Scientist: What surface does the binder cover on our target, the FeS-binding protein from an Omnitrophica bacterium?

The target sequence is: MQEIKIELFIPGEFKDEPIICDMIKNFKVSMKIVEASFSTESGWAYLILSGEDDEINRVFDFLRKKGINVEVREK

The starting nanobody is: QVQLVESGGGLVQAGGSLTLSCVASGRTIIALTMGWFRQAPGKEREFVAAIIWSDGSTNYADSVKGRFTISRDDAKNTVYLQMNSLKPEETAVYYCAASRSLRLSTDPEKYNYWGQGTQVTVSS

Computed backbone of the complex, before any changes:
């Protein structure tokens, strides 16, 4: 079980897609939303993601296949 | 923190092969992208290859495509660089690097963690 702090950079083309919901719904992970900002042009979210390493890697694979950039924060 | 340790460097004849290894330790889940760079004396650090840890997607410098292969072993937290058909100009210190970004970047400034390097010498 790992806890990882991530930033998501979501292009505006995904404004009608349930990205955050799908992350929780389709993977055995939990999250805390620390901060988020969404507009018609882009979305940004700072999350604390928790789960087993394999599930977290599956979440990263899902996000990469959609072209959603992820940055890990150490603090 | 992520710590990276390279091994497998050495002396090899032109046309020969060598496999480099990079063992990652510490909090390795944050190393989303792993890369290999090389630096010859008096030159800037040059991109060689990169791999996305989660899905295995790869990127290669044009000069090494078809001859070098980057791969990973999830169980050992290890990334490999198989180098075939080596040329004398590929003599350099090879560095393993890791990035906290989910991108196959060729820019060394995008990589957050670096190993100490392993020397590869290709003789004529």
């Amino acid at each position: 079980m790992q806890e990882i702090k991530i930033e998501l950079f979501i292009p505006g083309e995904f404004k009608d897609e349930p990205i955050i919901c799908d992350m929780i719904k389709n993977f055995k992970v939990s999250m805390k939303i620390v901060e988020a900002s969404f507009s018609t042009e882009s979305g940004w979210a700072y999350l604390i993601l928790s789960g087993e390493d394999d599930e977290i890697n599956r979440v990263f694979d899902f996000l990469r296949k959609k072209g959603i950039n992820v940055e890990v924060r150490e603090k | 923190q992520v710590q990276l340790v390279e091994s497998g460097g050495g002396l090899v004849q032109a046309g020969g092969s060598l496999t480099l290894s990079c063992v990652a330790s510490g909090r390795t889940i944050i190393a989303l992208t792993m890369g290999w760079f090389r630096q010859a004396p008096g030159k800037e650090r040059e991109f060689v290859a990169a791999i996305i840890w989660s899905d295995g997607s790869t990127n290669y410098a044009d000069s090494v495509k078809g001859r070098f292969t980057i791969s990973r072993d999830d169980a050992k937290n290890t990334v490999y660089l198989q180098m075939n058909s080596l040329k004398p100009e590929e003599t350099a210190v090879y560095y393993c690097a890791a990035s906290r970004s989910l991108r196959l970047s060729t820019d060394p400034e995008k990589y957050n963690y670096w190993g100490q390097g392993t020397q590869v010498t290709v003789s004529s």

Colleague: It covers a strand edge and a neighbouring helix, where hydrophobic side chains lie among charged ones. Every structure and outcome here is a computed prediction, not a laboratory measurement. Numbering runs sequentially along each chain, without an antibody scheme, and all swaps are in the binder.

Scientist: Rate isoleucine in place of Ser101, in CDR3, as positive, negative or null for affinity.

Colleague: Negative, the prediction says. Serine hydrogen-bonds to target Glu71. Isoleucine's side chain cannot, and the design has no reliable pose.

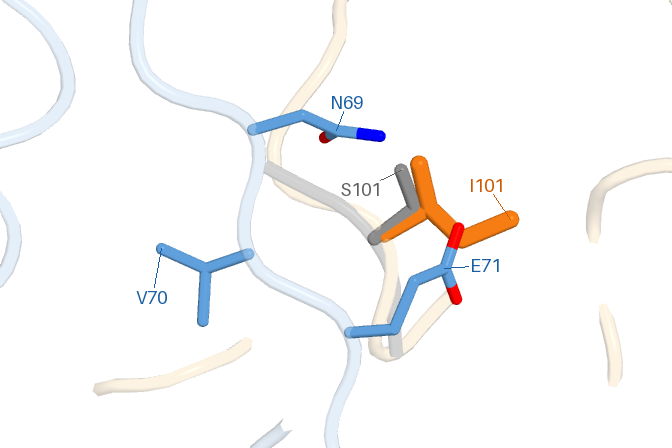
Isoleucine in place of Ser101, overlaid on the earlier pose, with the old side chain gray, the new orange, and target Asn69, Val70 and Glu71 blue. In every panel, a dashed line is a polar contact in that particular model; the text goes by what most predictions agree on, which may be fewer bonds.

Scientist: How does leucine in place of Tyr113, in CDR3, alter recognition?

Colleague: Predicted recognition worsens. Tyrosine hydrogen-bonds to target Glu74, and losing that bond may be why the binder's placement becomes uncertain.

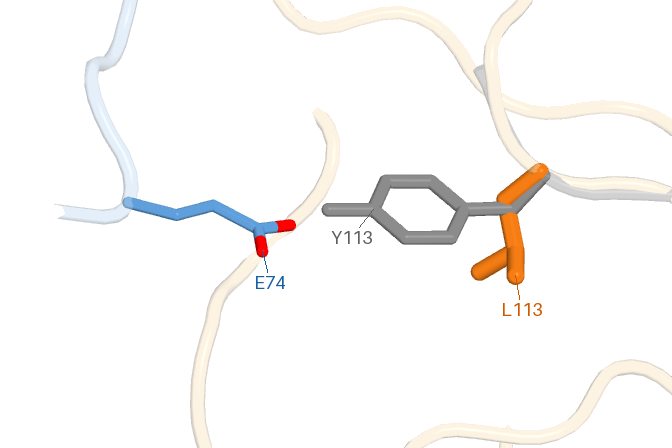
Leucine in place of Tyr113, overlaid on the earlier pose beside target Glu74.

Scientist: Does alanine in place of Ser101 sacrifice binding strength?

Colleague: Yes, predicted strength drops, and no clear pose emerges. Alanine is small but also lacks the hydroxyl that reaches target Glu71, suggesting that bulk alone does not explain the isoleucine result.

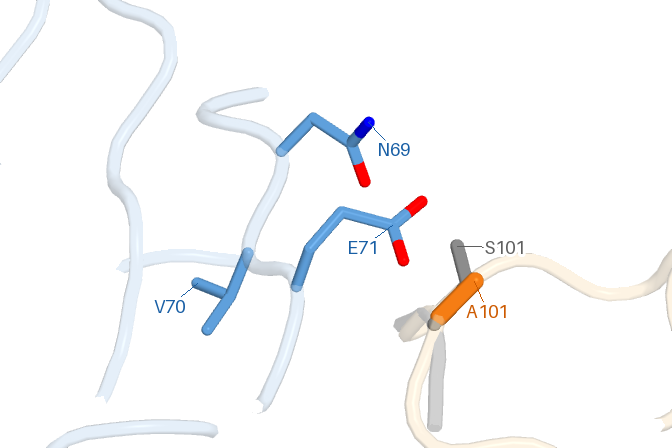
Alanine in place of Ser101, overlaid on the earlier pose beside target Val70 and Glu71.

Scientist: How would you rate asparagine in place of Ile29, in CDR1?

Colleague: Positive for predicted affinity, so this becomes the running best. Isoleucine lies against target Gln2, Ile4, Asp53 and Ile56, whereas asparagine hydrogen-bonds to Gln2. An amide may suit this partly polar patch. Contacts also shift elsewhere: binder Arg27 moves its hydrogen bond from the backbone of target Glu3 to that of Glu74, binder Ser57 bonds to target Arg64, and binder Ile30 leaves target Ile4.

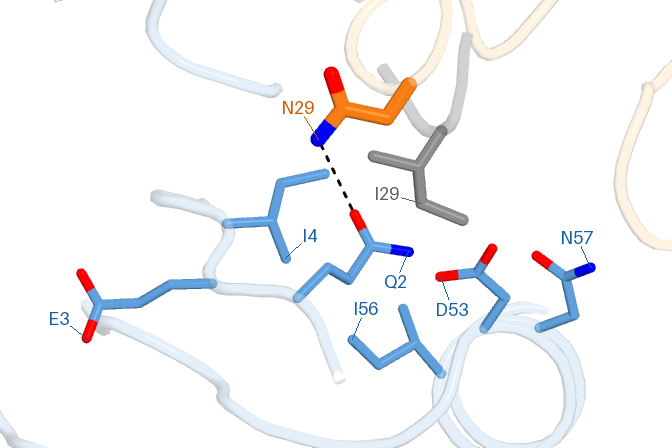
Asparagine in place of Ile29, near target Gln2, Ile4, Asp53 and Ile56.

Scientist: How does recognition change with arginine in place of Trp53, in CDR2, and tryptophan in place of Ser101?

Colleague: It improves greatly in the prediction, and both swaps carry forward. Ser101 by now only grazes target Val70 and Glu71, while the broad tryptophan ring rests on both and on Phe9. Binder Arg100 also gains a salt bridge to target Glu71. Position 53 makes no lasting contact before or after, so the added packing is a plausible cause, but neither swap is tested alone.

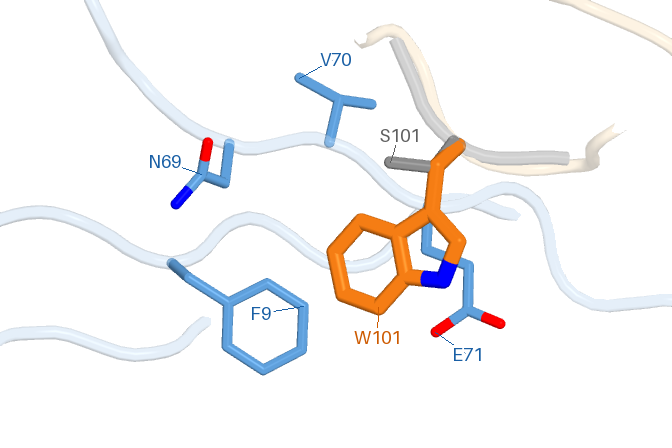
Tryptophan in place of Ser101, near target Phe9, Val70 and Glu71.

Scientist: Does asparagine in place of Asp55, in CDR2, cost binding strength?

Colleague: Yes, a large loss is predicted. Aspartate sits near the like-charged target Asp61 but forms a salt bridge with target Arg64. Neutral asparagine hydrogen-bonds to Asp61 and gives up the bridge, which apparently matters more than the repulsion.

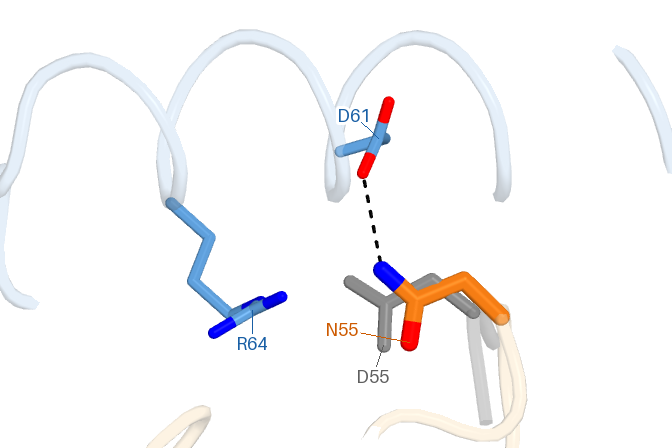
Asparagine in place of Asp55, near target Asp61 and Arg64.

Scientist: Rate threonine in place of Arg100, in CDR3.

Colleague: Strongly negative for modelled affinity. Threonine keeps the backbone pairing with target Val72 and the packing against Val72 and Glu74. Both it and binder Trp101 hydrogen-bond to target Glu71. That seems poor compensation for arginine's salt bridge to Glu71 and its side-chain bond to the Val72 backbone.

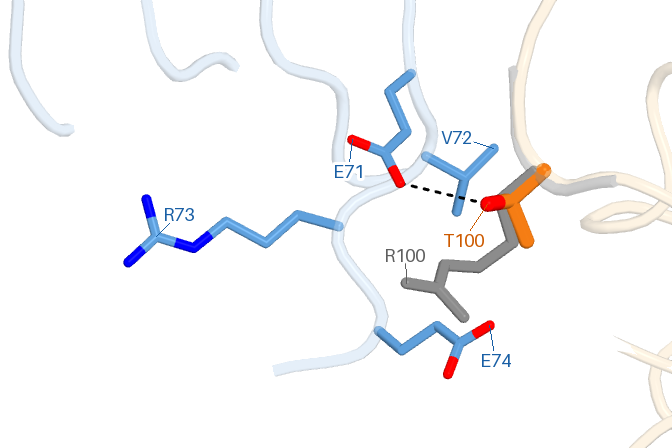
Threonine in place of Arg100, near target Glu71, Val72 and Glu74.

Scientist: How do glycine in place of Asp55 and isoleucine in place of Leu102, in CDR3, alter recognition?

Colleague: Computed recognition worsens sharply, with no dependable pose. Glycine cannot bridge to target Arg64. Leucine nestles against target Phe60, Arg64 and Val70 while pairing backbones with Val70, and isoleucine's different branching may disturb that fit. Either swap could be responsible.

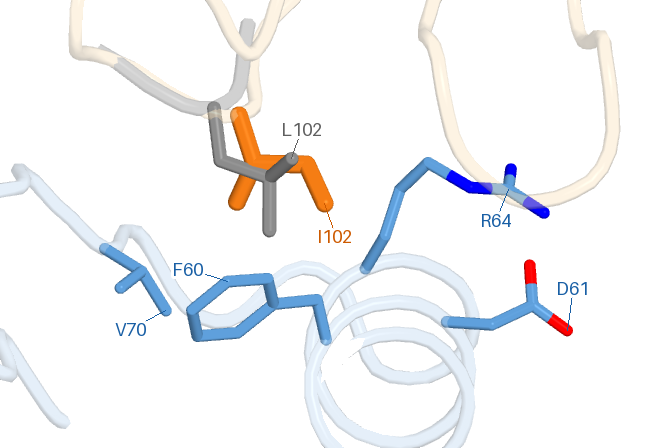
Isoleucine in place of Leu102, near target Phe60, Arg64 and Val70.

Scientist: Do leucine in place of Ile30 and tyrosine in place of Leu32, both in CDR1, sacrifice strength?

Colleague: Yes, predicted strength falls steeply, and the binder cannot be placed with confidence. Ile30 touches target Val72 and Glu74, and Leu32 touches target Phe60 and Val72. Shape may matter on this largely hydrophobic patch, though the swaps' effects cannot be separated.

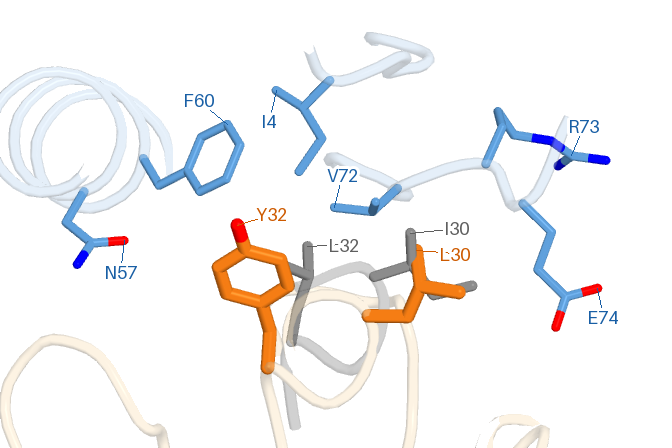
Leucine in place of Ile30 and tyrosine in place of Leu32, near target Phe60, Val72 and Glu74.

Scientist: Is proline in place of Leu102 positive, negative or null?

Colleague: Strongly negative for expected affinity, and the pose is unresolved. Proline lacks both leucine's reach toward target Phe60 and a backbone NH, so it could upset the packing and the pairing with target Val70.

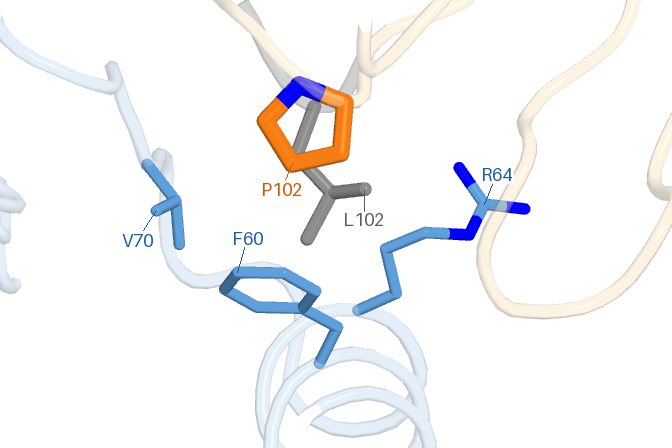
Proline in place of Leu102, overlaid on the earlier pose beside target Phe60, Arg64 and Val70.

Scientist: What happens to recognition with glutamine in place of Ser57, in CDR2, and phenylalanine in place of Arg100?

Colleague: It is predicted to worsen greatly. Glutamine leans on target Arg64 without serine's hydrogen bond. Phenylalanine keeps arginine's packing and backbone pairing, but loses the bridge to target Glu71 and the side-chain bond to target Val72. Binder Arg27 also releases the target Glu74 backbone. These polar losses probably hurt, though neither swap can be singled out.

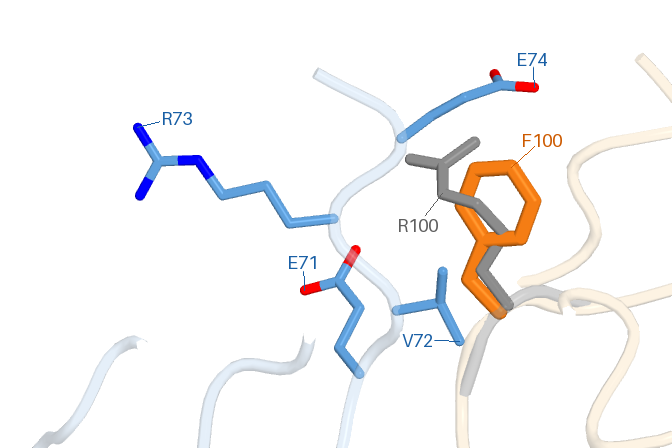
Phenylalanine in place of Arg100, near target Glu71, Val72 and Glu74.

Scientist: Does tryptophan in place of Leu102 sacrifice strength?

Colleague: Yes, the computed loss is large, and no convincing pose appears. Tryptophan is hydrophobic too, so the space among target Phe60, Arg64 and Val70 seems to need leucine's shape.

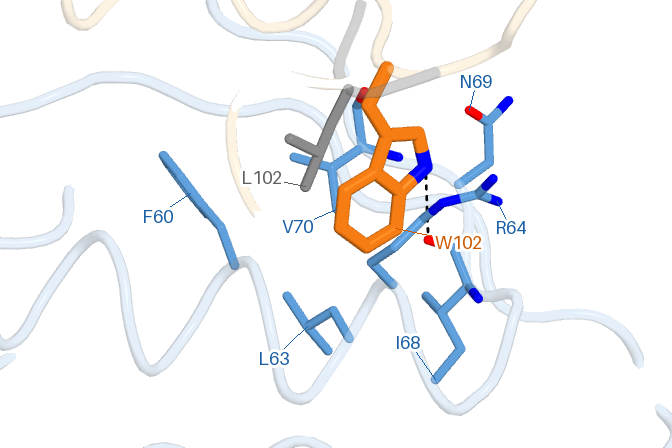
Tryptophan in place of Leu102, near target Phe60, Leu63, Arg64 and Val70.

Scientist: Rate aspartate in place of Ser105, in CDR3.

Colleague: Positive for predicted affinity, and it joins the running best. Neither side chain steadily touches the target. Binder Trp101 gains packing against target Asn69, but the contacts offer no direct explanation.

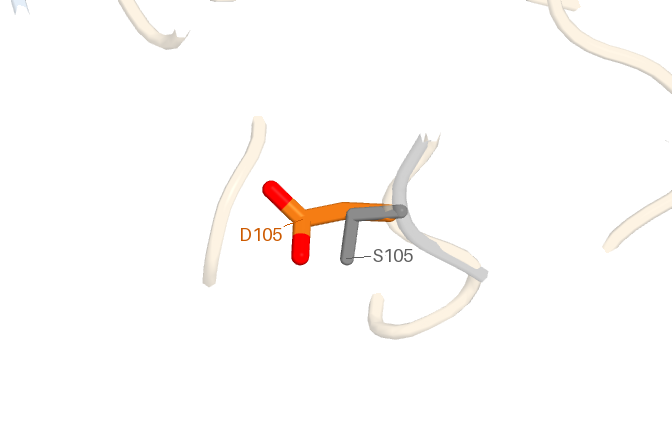
Aspartate in place of Ser105, with no target residue close enough to draw.

Scientist: How does glutamate in place of Ile52, in CDR2, alter recognition?

Colleague: Modelled recognition becomes much worse. Glutamate keeps isoleucine's packing against target Arg64 and adds a salt bridge to it. Binder Arg53 bonds to target Asn57, binder Arg100 bridges to target Glu74, and binder Ser54 shifts from target Asn57 to Asp61. These contacts do not explain the decline, although another acid near binder Asp55 might be costly.

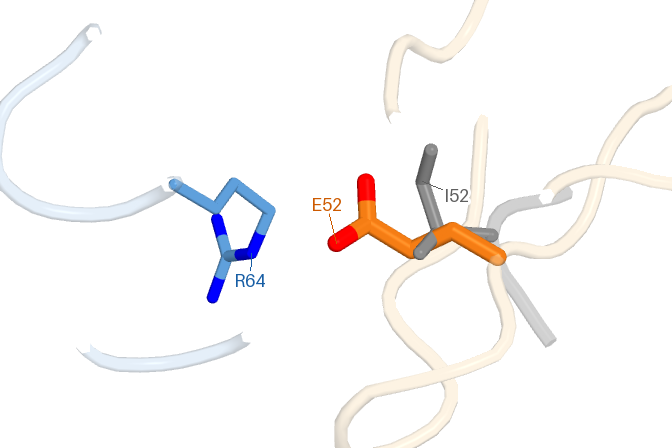
Glutamate in place of Ile52, near target Arg64.

Scientist: Do isoleucine in place of Trp101 and glycine in place of Arg103, in CDR3, give up strength?

Colleague: Yes, predicted strength declines. Tryptophan covers target Phe9, Asn69, Val70 and Glu71, whereas isoleucine reaches only Glu71. Glycine loses arginine's contact with Asn69. Reduced packing at either position could account for it.

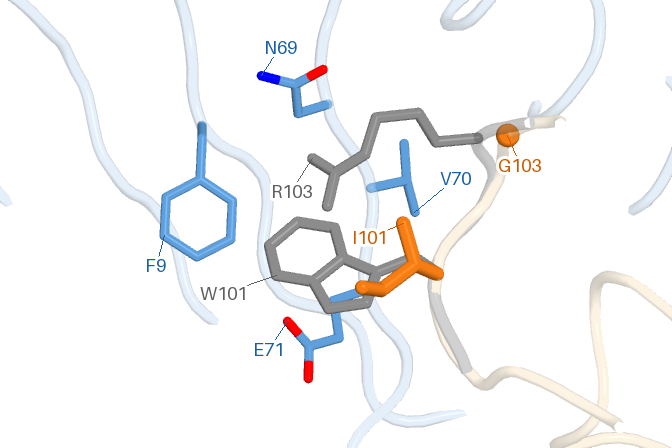
Isoleucine in place of Trp101 and glycine in place of Arg103, near target Phe9, Asn69 and Glu71.

Scientist: How would you rate threonine in place of Leu102?

Colleague: Strongly negative for computed affinity, with no trustworthy pose. Shorter and more polar, threonine probably cannot reproduce leucine's fit against target Phe60, Arg64 and Val70.

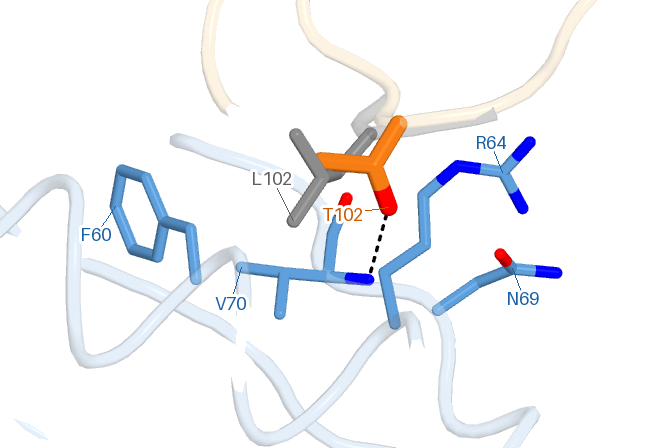
Threonine in place of Leu102, near target Phe60, Arg64 and Val70.

Scientist: How do tyrosine in place of Ser54, in CDR2, and arginine in place of Trp101 affect recognition?

Colleague: Predicted recognition worsens. Tyrosine keeps serine's contacts with target Asn57 and Phe60, adding packing and a hydrogen bond with Asp61. Arginine retains only target Glu71 from tryptophan's patch. Losing the ring may outweigh the gains, but tyrosine's own effect is unknown.

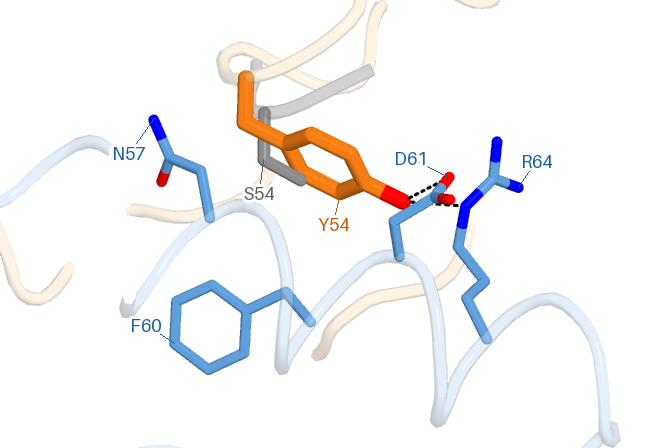
Tyrosine in place of Ser54, near target Asn57, Phe60 and Asp61.

Scientist: Does serine in place of Asn29 sacrifice strength?

Colleague: No, predicted strength is roughly preserved, and the running best keeps asparagine. Serine only brushes target Gln2 and Ile4, and binder Gln1 loses contact with target Glu74. Asparagine's hydrogen bond to Gln2 therefore looks dispensable, and its earlier benefit may have come from removing isoleucine.

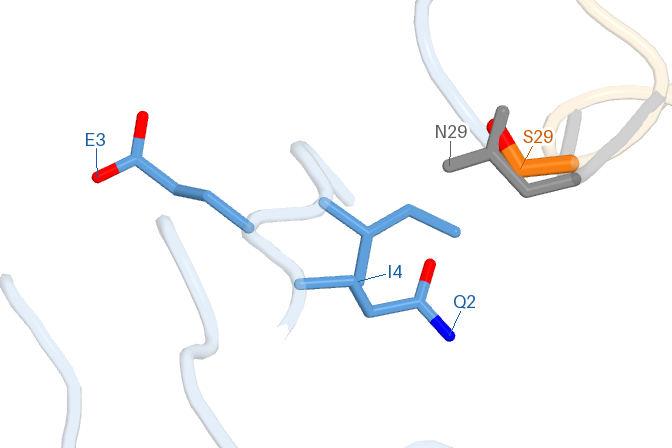
Serine in place of Asn29, near target Gln2, Glu3 and Ile4.

Scientist: Which design comes out best overall?

Colleague: The one carrying Asn29, Arg53, Trp101 and Asp105, which has a confidently modelled interface and is predicted to be far better than the start.

Its sequence is: QVQLVESGGGLVQAGGSLTLSCVASGRTNIALTMGWFRQAPGKEREFVAAIIRSDGSTNYADSVKGRFTISRDDAKNTVYLQMNSLKPEETAVYYCAASRWLRLDTDPEKYNYWGQGTQVTVSS

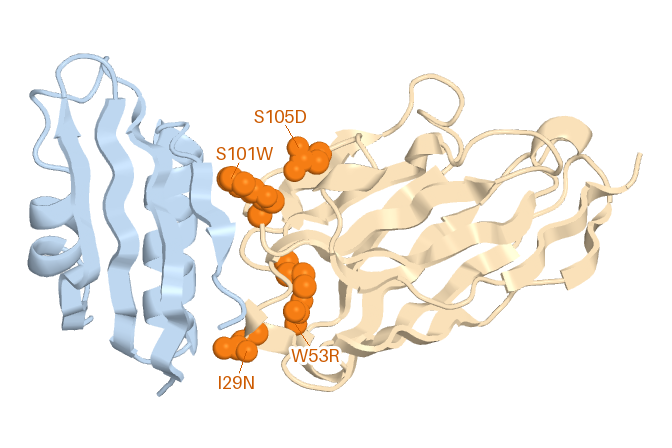
The whole final complex, with the target pale blue, the binder pale orange and the side chains that differ from the start as orange spheres.

Scientist: So what does this target want from a binder?

Colleague: The predictions favor a CDR3 that pairs its backbone with target Val70 and Val72. That loop does best with arginine at 100 to bridge to target Glu71, probably a broad aromatic ring at 101 to reach target Phe9, and leucine at 102 against target Phe60. Around target Arg64, they favor a negative charge at binder position 55 but isoleucine over glutamate at 52. In CDR1, they favor a small polar residue at 29, with Ile30 and Leu32 retained. Binder Tyr113 is worth keeping for its bond to target Glu74, and binder Asp105 appears to help indirectly.

They argue against reshaping Leu102, removing the charge at 55 or 100, or assuming that an extra salt bridge or hydrogen bond makes a better design.